User: What is the target, and where does the binder sit?

Model: It is a metal-dependent protein hydrolase from a flowering plant, possibly just one domain. The binder, a nanobody, sits on a patch of strands and loops. The structures and binding effects described here, however believable, are computed rather than measured.

User: The target sequence is: LWQWKLHLFELEQELKTDPLTKYVLYEDERSKGWRVQAVSVAPDRFESRKALPEKWRGMRDDELSKETGIPGCVFIHMSGFIGGNKTYEGALEMARAALKC

The starting nanobody is: QVQLQESGGGLVQAGGSLRLSCAASGTTIKNDDMGWYRQAPGKQREWVAGIFLLNQIAYADFVKGRFTISRDNAKNTVFLQMNSLKPEDTAVYYCNRITPETLDENRPWGKGTQVTVSS

A model of the two together, with the target as the first chain:
Amino acid sequence: LWQWKLHLFELEQELKTDPLTKYVLYEDERSKGWRVQAVSVAPDRFESRKALPEKWRGMRDDELSKETGIPGCVFIHMSGFIGGNKTYEGALEMARAALKC
Amino acid sequence: QVQLQESGGGLVQAGGSLRLSCAASGTTIKNDDMGWYRQAPGKQREWVAGIFLLNQIAYADFVKGRFTISRDNAKNTVFLQMNSLKPEDTAVYYCNRITPETLDENRPWGKGTQVTVSS
């Protein structure tokens, strides 16, 4: 579900989730592409639980797809906070690859 | 036909504060990832701050706690509160969506809002 509720952190506390969610995937309404977004350590913190890999930040399109080995990559922002792929499957692969870094 | 309008810039002494606004008209931005960028004369445009899904926020390293990005969905507006301004913050400031598509000639930037910080 791309419309995330502000209850993620409350639910994690209640369920004592381990390991915690590192990334959320959602479809961008405008482009219909898919985004991968890092989740912060807490609702009032800016630090990511696991930022997207530094080696991919600032890369786009074919260069990023070559570097990741994943077709359809669109970008990974310099912040490491968000990236995108043309497809859901590609975004999922990006998240999985980022988890292994 | 303006979709994003930057305002709130001006001339301010070092150490001062300004609040920039990015008002959207003819479109909504509540579900968009939004960013502030700046461009000083003779330099490339650089990202300053972003606000994302779940109201998650990120800043460029040079911000160092001096700026705060926020969003008011009822006003369809994104803000940048800039405190402790330094002369090196002098630039034209732009807002835009953080989009997944590649850069092309049709990526619109507004006129921006000038921030000038005197020493």

Numbering runs sequentially along each chain, not by an antibody scheme. What do T28P and L54P do to the nanobody?

Model: The backbone of Thr28, in CDR1, hydrogen-bonds to target Arg30, and Leu54, in CDR2, rests against target Trp4. The variant is a poorer predicted binder than the start, which remains the reference, meaning the best design so far. No reliable placement emerges, perhaps because proline restricts the backbone of one or both loops.

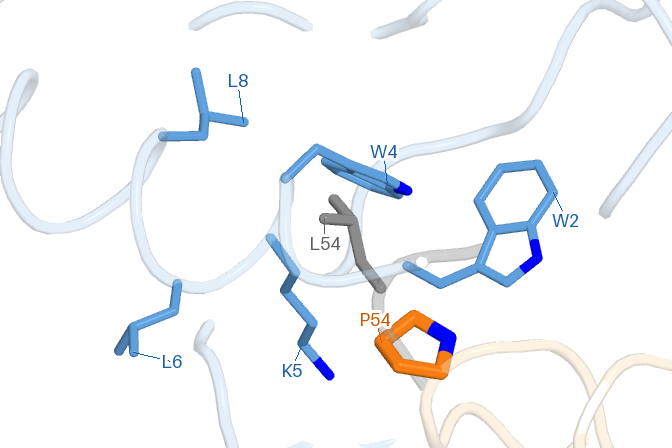
L54P near target Trp4 and Lys5, with the old side chain gray, the new one orange and target residues blue. Dashes in these pictures mark polar contacts in a single prediction; some don't hold up in repeat predictions, and the text doesn't count them.

User: What about D33N with L53F?

Model: Asp33, in CDR1, hydrogen-bonds to target Tyr26 and forms a salt bridge with target Arg35. Leu53, in CDR2, lies against that same tyrosine. Together the changes bring a large predicted gain, and both carry forward. Asn33 keeps the hydrogen bond without the salt bridge, while Phe53 meets Tyr26 and makes a backbone hydrogen bond to target Gln37. Aromatic packing may help, but neither change is isolated.

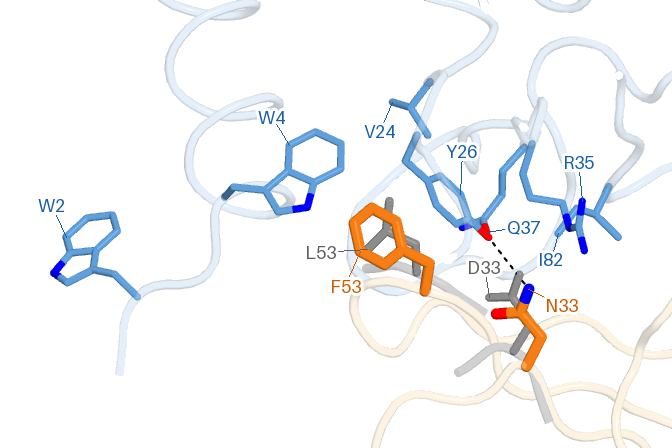
L53F and D33N beside target Tyr26, Arg35 and Gln37.

User: And F52Y?

Model: Phe52, in CDR2, nestles against target Phe81 and Ile82. Tyrosine is predicted to impair binding severely. The nanobody finds no convincing position, which suggests this greasy spot cannot accommodate an added hydroxyl.

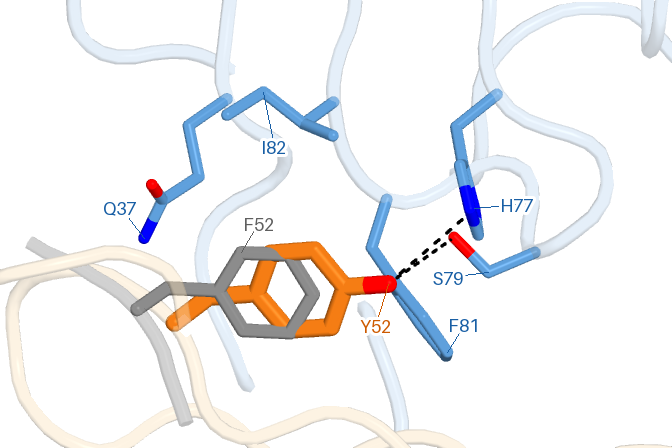
F52Y near target Gln37, Phe81 and Ile82.

User: How do F53L and I57V fare?

Model: Phe53 contacts target Tyr26 and Gln37, while Ile57, also in CDR2, touches target Phe46. This is a much poorer predicted binder. Both smaller residues keep those partners, including the backbone bond to Gln37, and binder Gln56 now reaches target Ser40. The contacts leave the loss unexplained, though smaller side chains may fill the space less well.

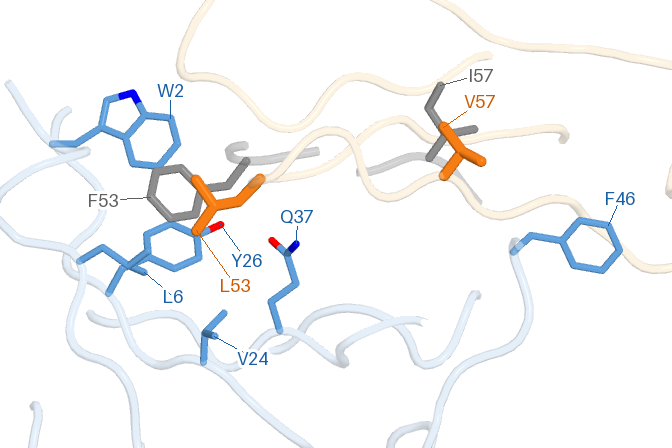
F53L and I57V with target Tyr26, Gln37 and Phe46.

User: What happens with Q56M and L103M?

Model: Gln56, in CDR2, touches target Lys5 and Phe81 and hydrogen-bonds to target Gln37 and the Ala38 backbone. Leu103, in CDR3, lies against target Gly58, Arg60, Phe75 and Met78. The pair is predicted to boost binding and joins the reference. Met56 gives up the hydrogen bonds and settles against target Val39 and Phe81, while Met103 trades Met78 for target Ile76 and His77. Flexible, nonpolar methionine may fit better at either site or both.

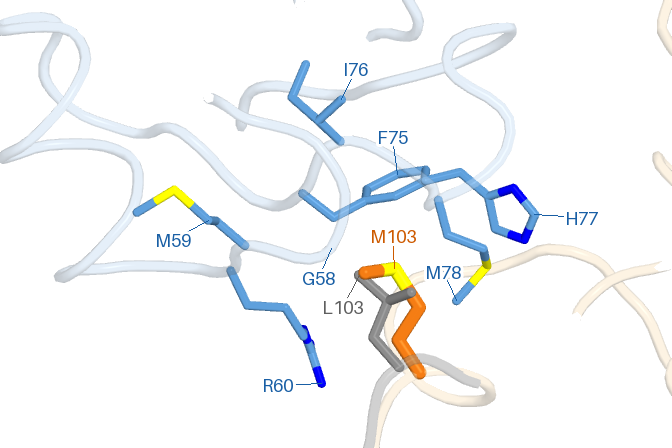
L103M among target Gly58, Arg60, Phe75, Ile76 and His77.

User: What of T28M with Y59W?

Model: Thr28 bonds through its backbone to target Arg30, and Tyr59, in CDR2, leans on target Phe46. The result is a predicted loss. Both contacts survive, but binder Phe52 parts from target Gln37. The bulkier tryptophan may nudge CDR2, though Met28 could also be responsible.

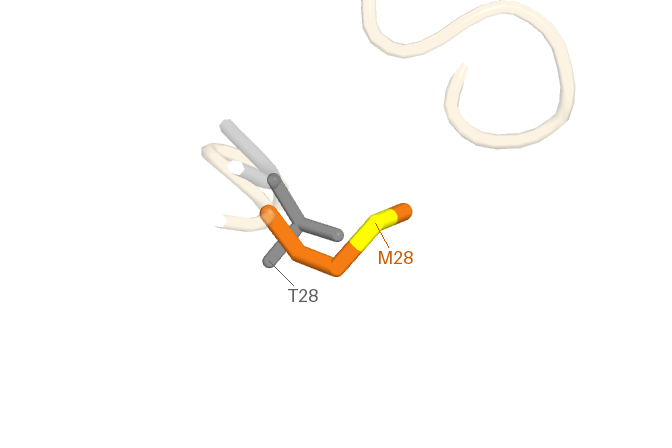
T28M, with no target residue near enough to draw.

User: And N55G plus I98T?

Model: Asn55, in CDR2, only grazes target Lys5, while Ile98, in CDR3, presses on target His77. These changes are predicted to diminish binding sharply. The complex has no dependable arrangement. Threonine may offer His77 too little nonpolar surface, or glycine may loosen CDR2.

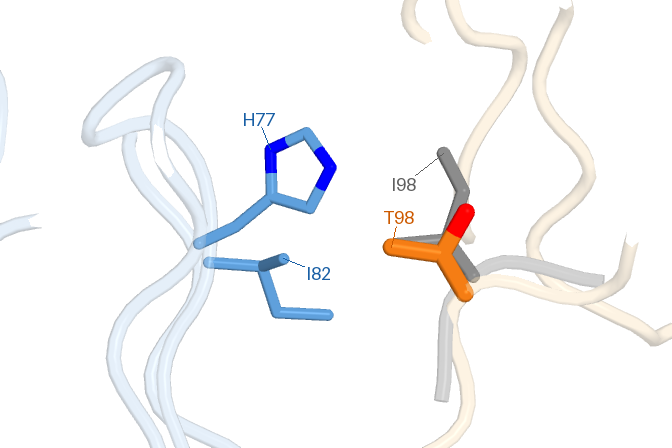
I98T near target His77 and Ile82.

User: What about I98W with P100S?

Model: Ile98 touches target His77. Pro100, also in CDR3, rests on target Val74 and Phe75, and its backbone hydrogen-bonds to target Arg60. A large predicted loss follows, with the nanobody's position left uncertain. Tryptophan may crowd the site, and serine lacks proline's rigid, nonpolar ring.

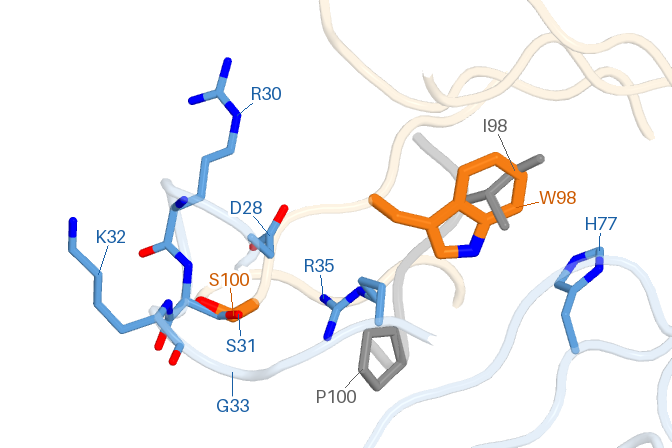
P100S and I98W laid onto the earlier design's pose, with target Arg30, Arg35 and His77.

User: How about F52T and A58L?

Model: Phe52 contacts target Gln37, Phe81 and Ile82, and Ala58, in CDR2, also meets Phe81. The variant is a far poorer predicted binder and cannot be placed with confidence. Losing the ring could leave a gap, while leucine could overfill alanine's space.

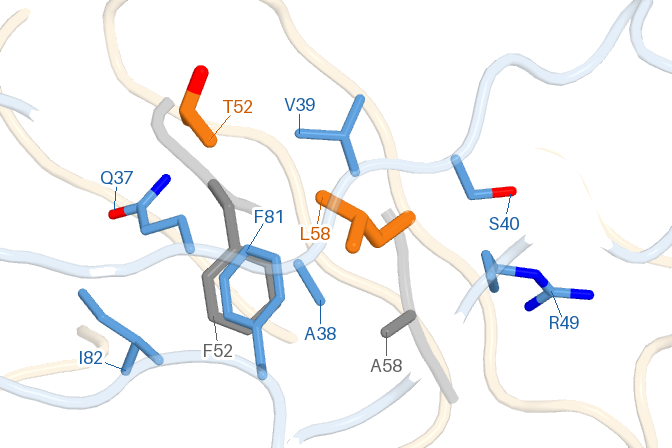
F52T and A58L around target Gln37, Phe81 and Ile82.

User: What do D32N and I98L do?

Model: Asp32, in CDR1, forms a salt bridge with target Arg30, and Ile98 sits against target His77. The combination is predicted to impair binding greatly. Asn32 merely brushes Arg30, while Leu98 stays on His77. The nanobody shifts, gaining framework contacts through Tyr37 and Trp47 but losing those of Thr28 with Arg30 and Ile57 with target Phe46, plus Pro100's bond to target Arg60. The salt bridge may be an anchor, although leucine's different branching could also matter.

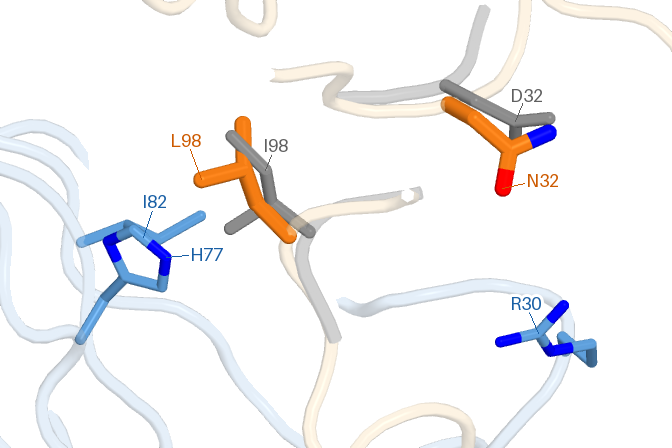
I98L and D32N with target Arg30, His77 and Ile82.

User: And M56I?

Model: Met56 lies against target Val39 and Phe81. Predicted binding is essentially unchanged, so methionine stays. Ile56 keeps Phe81 and swaps Val39 for target Lys5, suggesting that either nonpolar shape can serve.

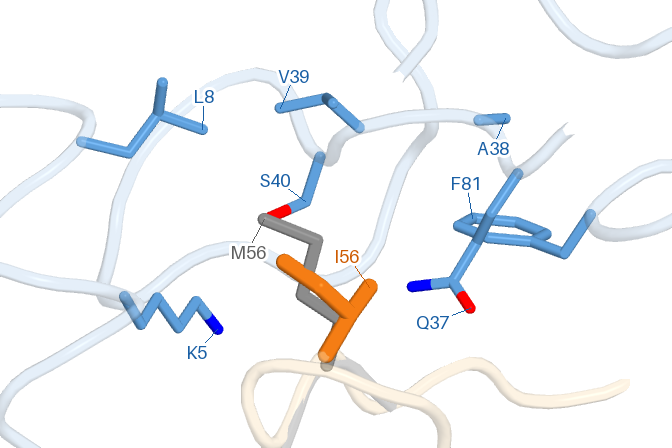
M56I near target Lys5, Val39 and Phe81.

User: What about L54A with R97L?

Model: Leu54 touches target Trp4, and Arg97, in CDR3, sits near the likewise positive target Arg30. There is no clear predicted gain or loss, and the reference stands. Neither replacement keeps a lasting contact. Both positions may matter little, or relief from repulsion may offset lost packing.

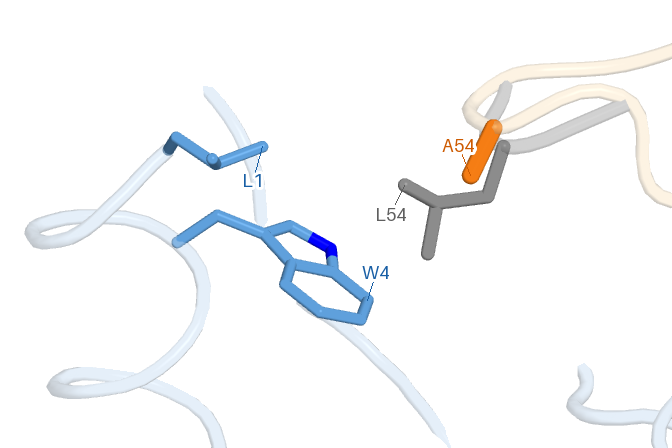
L54A near target Leu1 and Trp4.

User: How do N33F and M103L fare?

Model: Asn33 hydrogen-bonds to target Tyr26, and Met103 spans target Gly58, Arg60, Phe75, Ile76 and His77. This pair is predicted to diminish binding. Phe33 lies against Tyr26 and target Ile82 without the hydrogen bond, and Leu103 misses Ile76 and His77. Binder Thr28 and Arg97 leave target Arg30, while binder Tyr37 gains packing and binder Asp104 pairs with Arg60. The lost polar contacts may outweigh these additions.

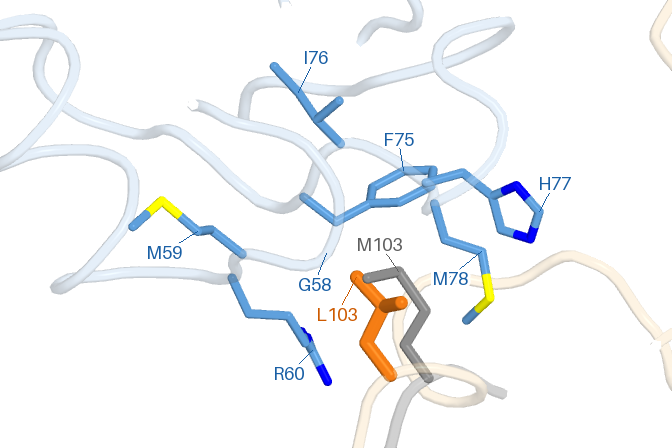
M103L beside target Arg60, Phe75, Ile76 and His77.

User: And N55K with I98W?

Model: Asn55 skims target Lys5, and Ile98 contacts target His77. The predicted loss is large, and no trustworthy complex emerges. Lysine may repel Lys5, but this repeats the earlier result with Trp98, so crowding is also plausible.

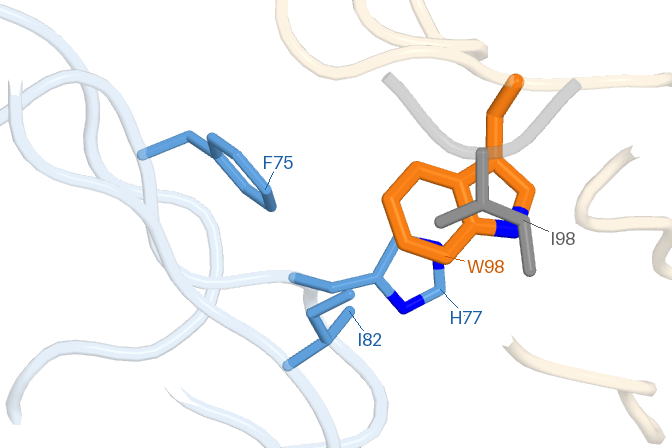
I98W near target Phe75, His77 and Ile82.

User: What does R107Y do?

Model: Arg107, in CDR3, has no persistent contact with the target. The change is predicted to improve binding and enters the reference. Tyr107 also stays clear of the target, but binder Asp104 gains a salt bridge to target Arg60, while binder Met103 releases target Ile76 and His77. The effect seems indirect, perhaps through loop shape or reduced positive charge. That salt bridge also appears in the N33F and M103L variant, so it guarantees nothing.

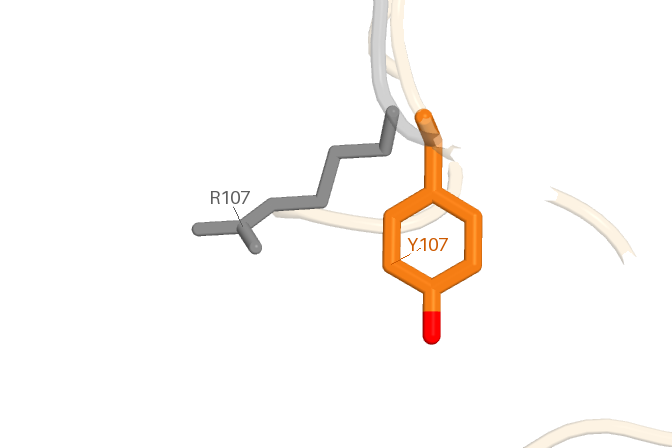
R107Y, with no target residue within drawing range.

User: What about F52I and D104Y?

Model: Phe52 touches target Gln37, Phe81 and Ile82, and Asp104, in CDR3, pairs with target Arg60. The variant is a much poorer predicted binder, with no well-defined placement. Removing the ring, the negative charge or both could account for it.

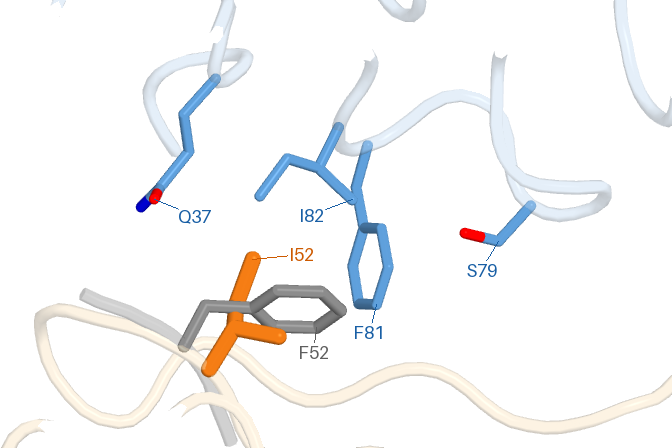
F52I among target Gln37, Phe81 and Ile82.

User: And N33D with F53L?

Model: Asn33 and Phe53 both contact target Tyr26, and Phe53's backbone bonds to target Gln37. Restoring the starting residues gives a predicted loss. Those contacts persist, Asp33 regains its salt bridge to target Arg35, binder Ile98 bonds to Arg35 through its backbone, and binder Arg97 touches target Arg30. Added contacts need not help: the missing ring, or the cost of burying a charge, may count for more.

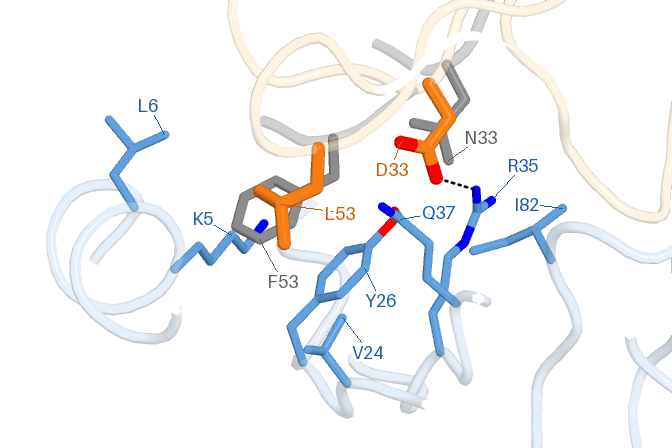
F53L and N33D with target Tyr26, Arg35 and Gln37.

User: What does F52I do alone?

Model: Phe52 sits against target Gln37, Phe81 and Ile82. Isoleucine is predicted to diminish binding steeply. It keeps Gln37 and Phe81 but no longer reaches Ile82, so being nonpolar seems insufficient without phenylalanine's size and flat shape.

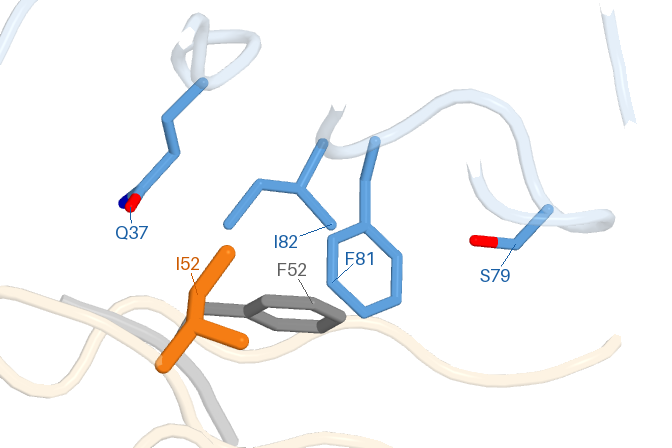
F52I alone, beside target Gln37, Phe81 and Ile82.

User: Which design is best overall?

Model: The one carrying D33N, L53F, Q56M, L103M and R107Y. It is a far better predicted binder than the start, with a confidently modelled interface.

Its sequence is: QVQLQESGGGLVQAGGSLRLSCAASGTTIKNDNMGWYRQAPGKQREWVAGIFFLNMIAYADFVKGRFTISRDNAKNTVFLQMNSLKPEDTAVYYCNRITPETMDENYPWGKGTQVTVSS

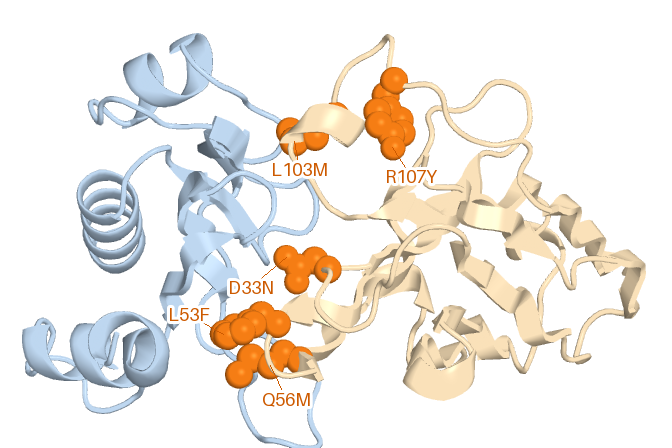
The whole final complex, with the target pale blue, the binder pale orange and side chains that differ from the start as orange spheres.

User: What does this target want from a binder?

Model: The predictions most clearly favor phenylalanine at binder position 52, against target Phe81 and Ile82. They also favor binder Asn33 and Phe53 together at target Tyr26, methionine or isoleucine at 56 beside Phe81, and tyrosine over arginine at 107, away from the interface.

On evidence from paired changes only, they favor keeping binder Asp32 opposite target Arg30, Ile98 on target His77, Pro100 and Met103 around target Phe75, and Asp104 near target Arg60. Binder Ile57 and Tyr59 cover target Phe46, and small Ala58 fits against Phe81.

The predictions argue against a hydroxyl or a smaller side chain at 52 and, less firmly, against replacing Ile98, shrinking Phe53 or introducing prolines at 28 and 54 together.